# Side-chain substitutions in a minibinder against a DUF402 domain-containing protein

Our target is a DUF402 domain-containing protein.

Target sequence: MKLTKMKRKYADRRGWRRIISSQTCKKEFMWPAFHGEAVLIQFNEIKAPLSVVYGGVRTKTVDQNYSWLQLFPTYAPQFVLTAMFNAKRRLVQCYFDVIHQVGKDENGTPWFDDLYLDLILFPNHRLYLVDEDELNEALENGIITPEMYERAWRTAHQLMLSIKNHPDHFLRLVRDLRNTFPD

Starting binder sequence: NVLNLTPEETAARAAELEKQVGAIKMQFDDIMARGGSSEEDKKKFEQMLEELKALMQEAIKSGLAESKVSDQIIDLMFQTFFAYYPLLDQ

Here is the predicted structure of the unmutated complex.
Amino acid sequence: MKLTKMKRKYADRRGWRRIISSQTCKKEFMWPAFHGEAVLIQFNEIKAPLSVVYGGVRTKTVDQNYSWLQLFPTYAPQFVLTAMFNAKRRLVQCYFDVIHQVGKDENGTPWFDDLYLDLILFPNHRLYLVDEDELNEALENGIITPEMYERAWRTAHQLMLSIKNHPDHFLRLVRDLRNTFPD
Amino acid sequence: NVLNLTPEETAARAAELEKQVGAIKMQFDDIMARGGSSEEDKKKFEQMLEELKALMQEAIKSGLAESKVSDQIIDLMFQTFFAYYPLLDQ
Repeated sequence: MKLTKMKRKYADRRGWRRIISSQTCKKEFMWPAFHGEAVLIQFNEIKAPLSVVYGGVRTKTVDQNYSWLQLFPTYAPQFVLTAMFNAKRRLVQCYFDVIHQVGKDENGTPWFDDLYLDLILFPNHRLYLVDEDELNEALENGIITPEMYERAWRTAHQLMLSIKNHPDHFLRLVRDLRNTFPD
Repeated sequence: NVLNLTPEETAARAAELEKQVGAIKMQFDDIMARGGSSEEDKKKFEQMLEELKALMQEAIKSGLAESKVSDQIIDLMFQTFFAYYPLLDQ
């Protein structure tokens, strides 16, 4: 009947078989630019590195001693931002998940329900919007409502416009937040 | 619906919220028409974001979390935030 369900992602990346050993650290922030929780996952030991390709460019996003900083806004959240850092703590990419909702499990671990559209921002300001086909398919198959579809596009368009007008904002924000964590 | 509002009460609350959001939208548009970059404008954006958060909390308590007015609150909050945050780099 339904072909897909909305994917729920957890901040500790539970069940990810690539990870042999990792550590997580969670902090709350009340900064003007960010109110919410940030969860840092550090990949101490992994089975194999992970690379992704956007615009014909390969970028390694997981390897030994890489870390991911995940930002979960507290109020009216419309996206979750994952900043990916290499073993030298240099930012390699920012991944924006457009979301339907956020929550926490019984242990206080944040999660979100993915609303398909993603934006990928690189330190050189290249920006990509991906997975439009998954969003369209979800609407066609009745997994999401027309209102959810329209909200996903509004969020994506607002993010794209803001990033294009101020391409360094999120890059500086995630670097500043990362610097508050140990390593 | 935390407040246990009747349908008539819910509609009245939605109409009041729409009026309040419209007033904040007019304030936002006025600031942007004047350039929107002064320290006074930065402070106004902060106040507007706090007001919009309070309106969203009220909408949720009233059973309006998935309504047109909640969409309006969220859209204006995003517009205000994206006008506000560049001023933090100064």

All the structures and binding effects that follow are computed, not measured.

## 1. Tyrosine in place of Phe78

We begin with the starting binder as our template, the best design so far. Its Phe78, on helix 3, rests against the target's Gln78, Phe79, Thr155 and Gln158. With tyrosine here, predicted affinity is lower. No reliable complex emerges, so we can only infer that the added hydroxyl suits this snug site poorly.

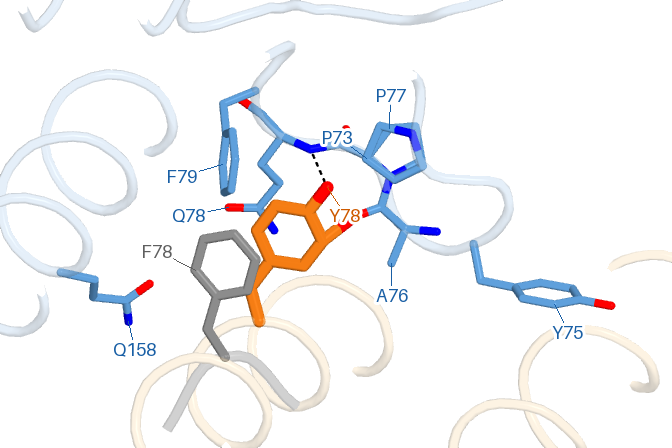
Tyrosine (orange) in place of Phe78 (gray), with target residues in blue, including Gln78, Phe79 and Gln158. Only one of the repeated predictions is pictured each time, with dashes for its possible hydrogen bonds; the text follows the consensus of the predictions, so the two can differ.

## 2. Histidine in place of Pro86

Farther along helix 3, the binder's Pro86 meets His166 in a target loop. Histidine is computed to be unfavorable. The binder's placement becomes uncertain; perhaps the compact proline ring sets a local shape that histidine cannot reproduce.

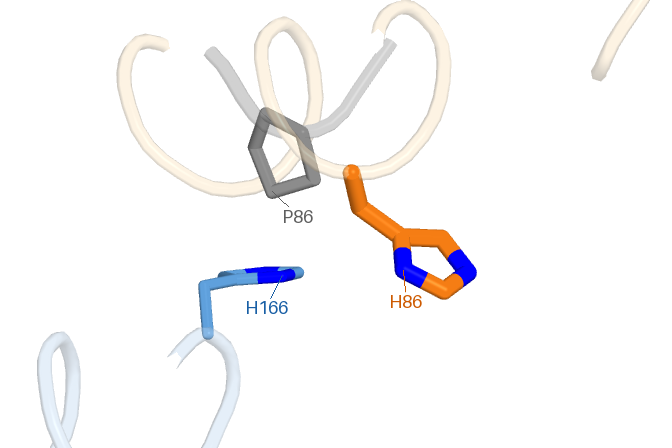
Histidine in place of Pro86, beside target His166.

## 3. Asparagine in place of Tyr85

Next door, the binder's Tyr85 hydrogen-bonds to target Ser162, including its backbone, and lies against that serine and His169. Predicted binding is reduced with asparagine. We have no dependable bound structure, but a short, polar side chain probably offers too little nonpolar surface.

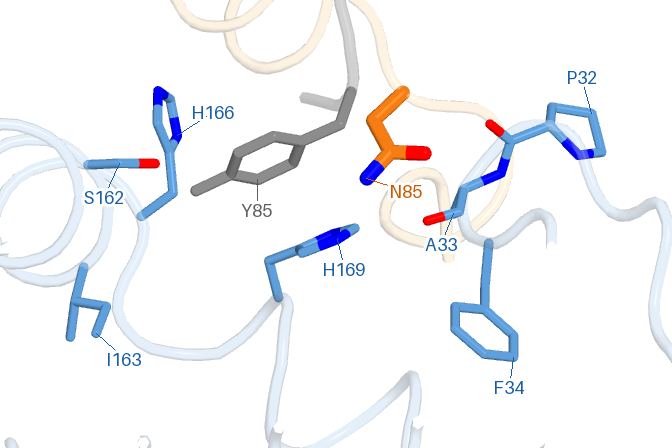
Asparagine in place of Tyr85, overlaid on the template's pose, with target residues including Ser162 and His169.

## 4. Arginine in place of Met56

Now we move to helix 2, where the binder's Met56 makes no lasting contact with the target. With arginine, predicted affinity is much higher, and this design becomes the template. Arginine makes no lasting contact either, so direct interactions do not explain the gain.

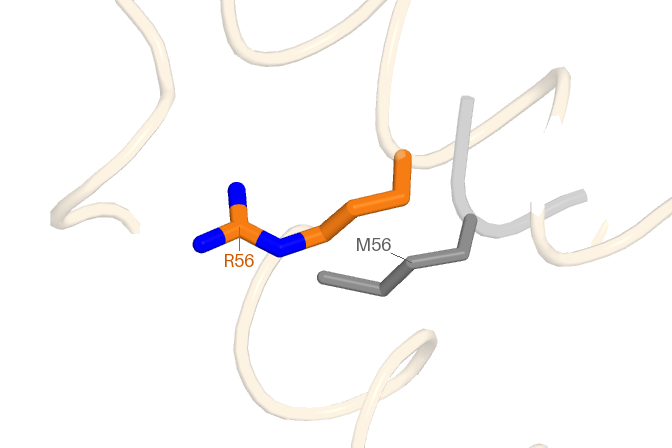
Arginine in place of Met56, with no target residue near enough to show.

## 5. Alanine in place of Phe82

Back on helix 3, the template's Phe82 sits against target Phe79, Gln158, Leu159 and Ser162. Alanine is predicted to be very harmful. The binder has no well-defined placement, plausibly because a methyl group leaves this partly hydrophobic patch unfilled.

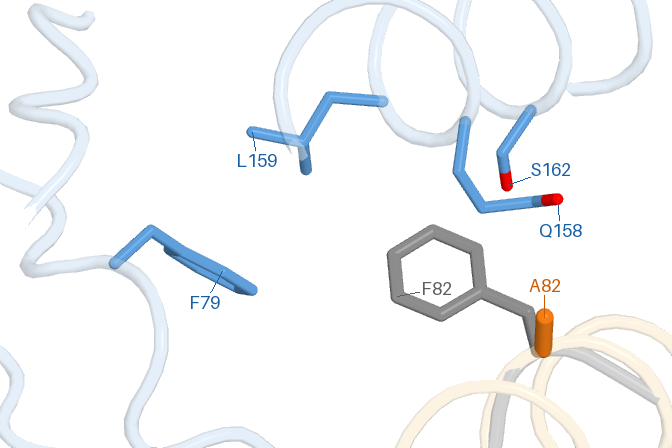
Alanine in place of Phe82, overlaid on the template's pose, with target Phe79, Gln158, Leu159 and Ser162.

## 6. Tryptophan in place of Tyr84

The binder's Tyr84, also on helix 3, only grazes target Pro32. Predicted binding is much weaker with tryptophan. The new ring lies against target Tyr75, while binder Asp89 gains contact with target His169 and binder Phe78 loses target Ala76. Accommodating the larger ring may shift how the helix sits.

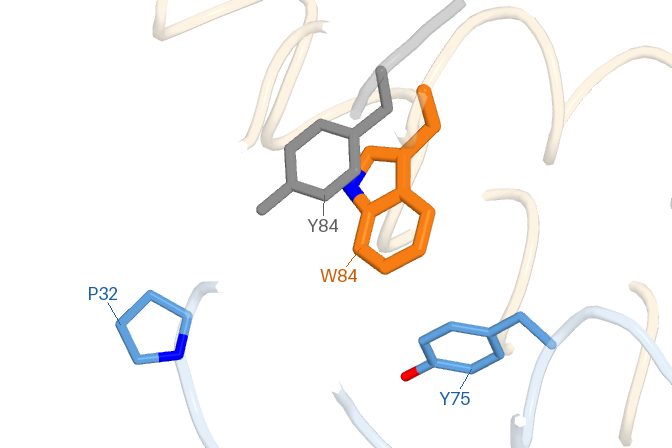
Tryptophan in place of Tyr84, with target Pro32 and Tyr75.

## 7. Tyrosine in place of Leu88

Near the end of helix 3, the binder's Leu88 covers the target loop residues Pro32 and Ala33. Tyrosine is computed to be unfavorable. It keeps the Pro32 contact but loses Ala33, although binder Asp75 gains packing against target Arg154. Leucine's branched shape may fit this small nonpolar patch better than a flat ring.

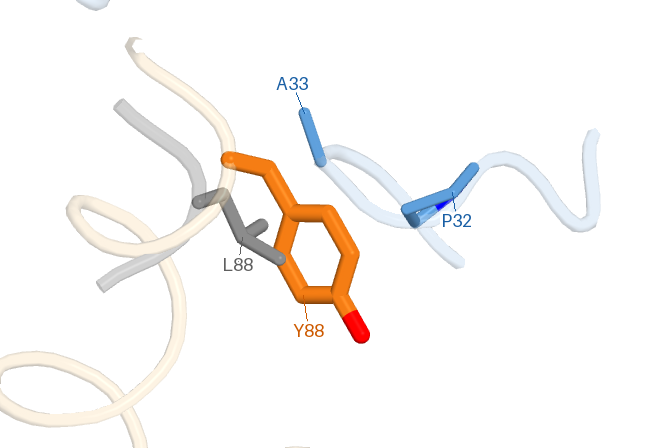
Tyrosine in place of Leu88, beside target Pro32 and Ala33.

## 8. Phenylalanine in place of Met77

From helix 3, the binder's Met77 reaches Tyr75 and Pro77 in another target loop. With phenylalanine, predicted affinity is lower. The ring meets target Ala76 instead. Binder Leu49 and Glu50 lose their hold on target Tyr75, while binder Lys53 settles against it and hydrogen-bonds to target His35. A rigid ring seems to disturb packing that flexible methionine allows.

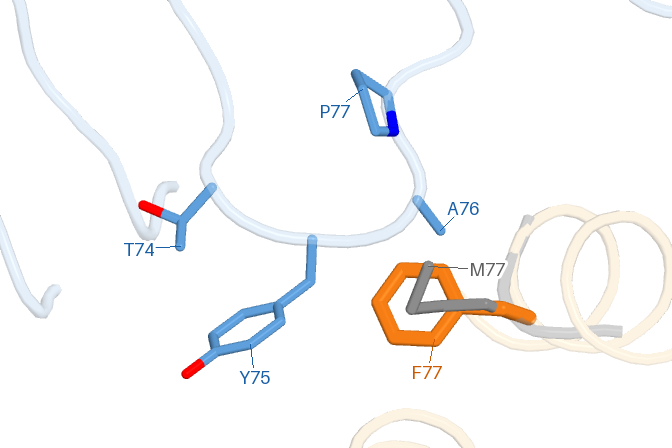
Phenylalanine in place of Met77, with target Thr74, Tyr75, Ala76 and Pro77.

## 9. Valine in place of Tyr84

We return to the binder's Tyr84 and its glancing contact with target Pro32. Predicted binding is greatly reduced with valine, and no trustworthy bound arrangement emerges. Both a larger and a smaller side chain therefore cost a great deal, which that faint contact cannot explain. Tyrosine may help support the binder's own shape.

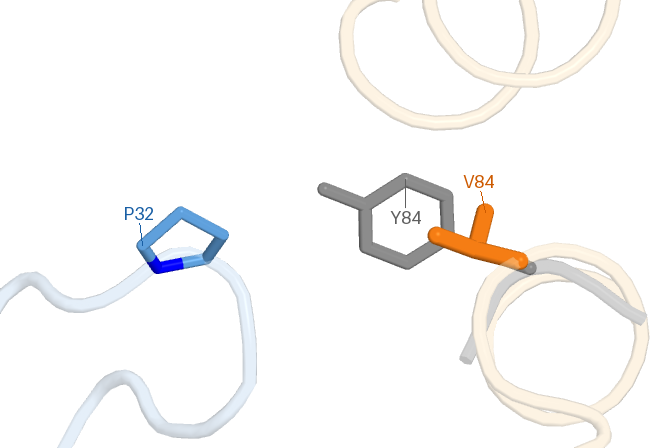
Valine in place of Tyr84, overlaid on the template's pose, near target Pro32.

## 10. Leucine in place of Lys53

On helix 2, the template's Lys53 just brushes target Thr74 and Tyr75. Leucine is predicted to be helpful, and we carry it forward alongside Arg56. It nestles against target Tyr75, while binder Glu50 loses its hydrogen bond and packing with that ring. The nonpolar contact apparently outweighs those losses.

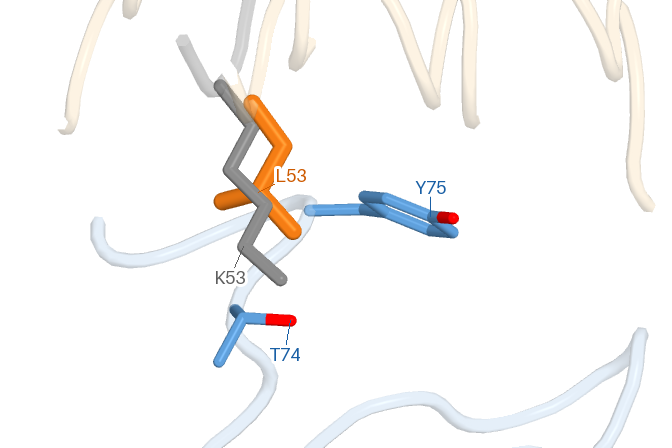
Leucine in place of Lys53, beside target Thr74 and Tyr75.

## 11. Leucine in place of Tyr85

In this template, Tyr85 hydrogen-bonds to target Ser162 and leans on Ser162, His169 and Phe170. With leucine, predicted binding is essentially unchanged, so the template keeps tyrosine. Leucine touches target Ala33 and His169, and binder Phe82 gains contact with target Phe170. Recall the asparagine result: together, they suggest that hydrophobic bulk matters more here than the hydrogen bond.

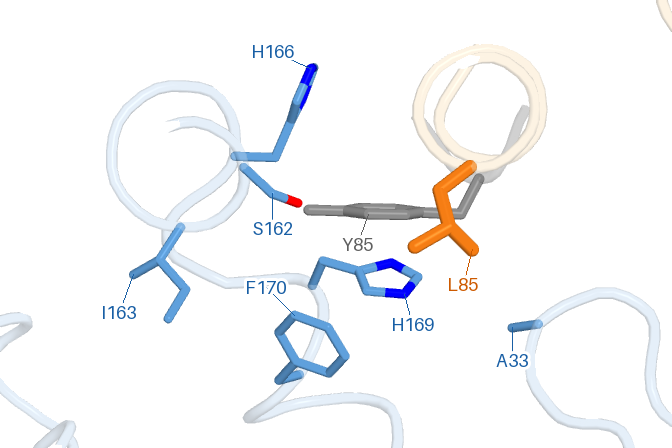
Leucine in place of Tyr85, with target residues including Ala33, Ser162, His169 and Phe170.

## 12. Leucine in place of Phe82

Consider again the binder's Phe82, set against target Phe79, Gln158, Leu159 and Ser162. Predicted binding is stronger with leucine, which joins the template. Leucine itself retains only the Gln158 contact, but its neighbor, binder Phe81, trades target Tyr75 for Phe79 and Phe170. A medium-sized side chain may make room for that ring while still filling space that alanine leaves empty.

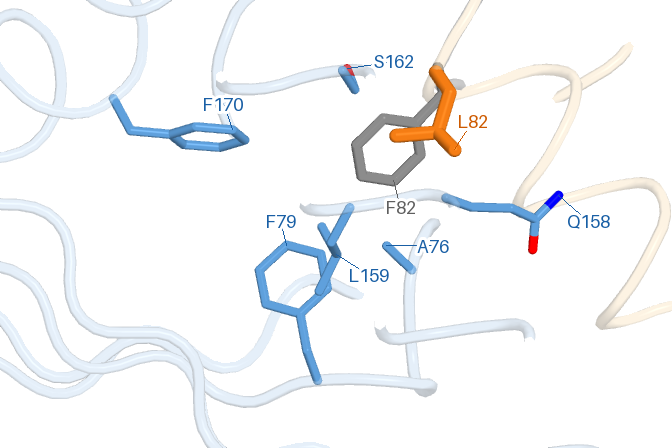
Leucine in place of Phe82, with target residues including Phe79, Gln158 and Phe170.

## 13. Asparagine in place of Pro86

The binder's Pro86 still rests against target His166. Asparagine is computed to be strongly unfavorable. It keeps that contact and hydrogen-bonds to target Ser162, but binder Tyr85 loses its own hydrogen bonds to that serine. Binder Phe81 exchanges target Phe170 for Tyr75.

A new salt bridge from binder Asp71 to target Arg151 does not compensate, nor does contact between binder Asp89 and target His166. As with histidine, removing proline may alter the geometry of this end of the helix.

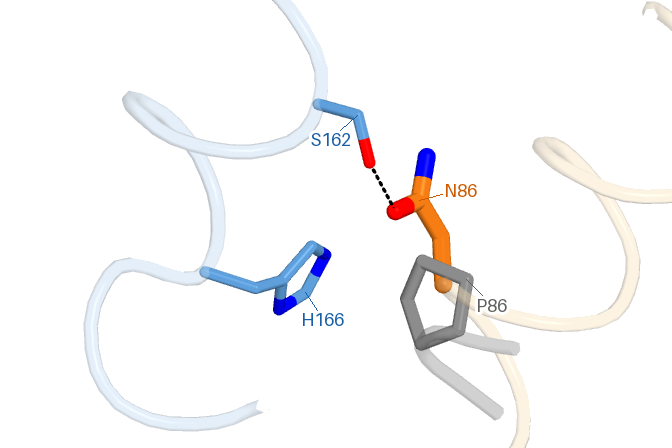
Asparagine in place of Pro86, with target Ser162 and His166.

## 14. Histidine in place of Tyr85

The template's Tyr85 hydrogen-bonds to target Ser162, backbone included, and also contacts His169 and Phe170. With histidine, predicted affinity is lower. The new ring hydrogen-bonds to the backbone of target Ala33 and sits against Ala33 and His169. Binder Phe81 leaves target Phe170 for Pro73 and Tyr75, and binder Asp71 pairs with target Arg151.

Leucine at position 85 reaches the same target residues without a penalty, so histidine's greater polarity is a plausible cause.

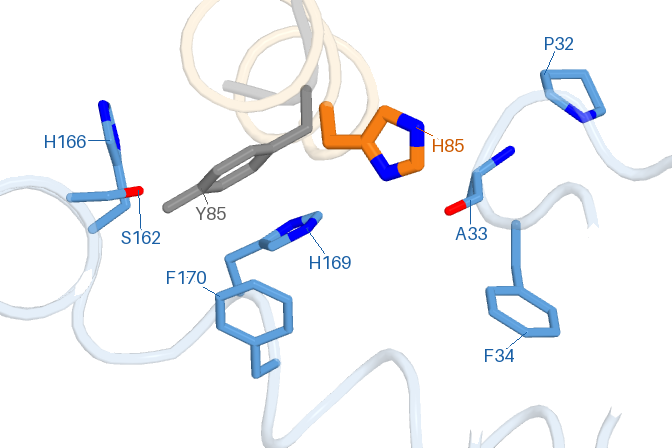
Histidine in place of Tyr85, with target residues including Ala33, Ser162 and His169.

## 15. Proline in place of Asp75

Earlier in helix 3, the binder's Asp75 forms salt bridges with Arg151 and Arg154 on a target helix. Proline is predicted to be harmless but brings no clear gain, so aspartate stays. The salt bridges disappear, proline only skims target Gln78, and binder Phe81 gains contact with target Tyr75. These charge pairs may contribute little overall, as often happens where water competes for them.

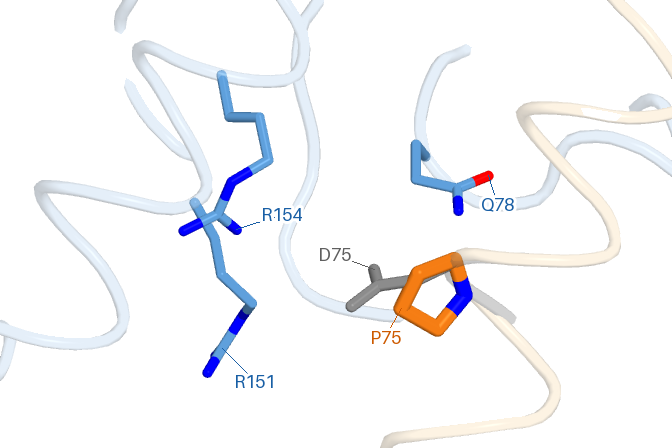
Proline in place of Asp75, with target Gln78, Arg151 and Arg154.

## What this target wants from a binder

The best design overall is design 12, which combines Leu53, Arg56 and Leu82. Its predicted affinity is much higher than the starting binder's, and its interface is modelled with confidence.

Final binder sequence: NVLNLTPEETAARAAELEKQVGAIKMQFDDIMARGGSSEEDKKKFEQMLEELLALRQEAIKSGLAESKVSDQIIDLMFQTFLAYYPLLDQ

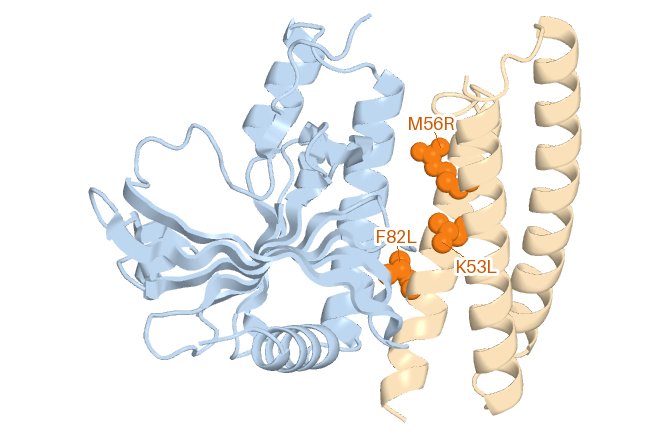
The final complex, with the target pale blue, the binder pale orange and the side chains that differ from the start as orange spheres.

The predictions favor a largely hydrophobic face on binder helix 3. Phe78 lies against the target surface around Phe79, Thr155 and Leu159, and Phe81 reaches target Phe79 and Phe170. Binder position 82 does best with medium-sized leucine, and position 85 with tyrosine or leucine near target His169. The binder's Leu88 covers target Pro32 and Ala33, while its Leu49, Leu53 and flexible Met77 gather around target Tyr75.

They also favor keeping the binder's Pro86, Tyr84 and Arg56, although contacts do not explain the latter two. The salt bridges of binder Asp75 appear dispensable.

The substitutions to avoid, by these predictions, are alanine at 82, the smaller polar asparagine or histidine at 85, a hydroxyl on Phe78, and the aromatic rings tried at 77 and 88. A new hydrogen bond alone is no assurance of stronger predicted binding, so we should always ask what happens to the packing around it.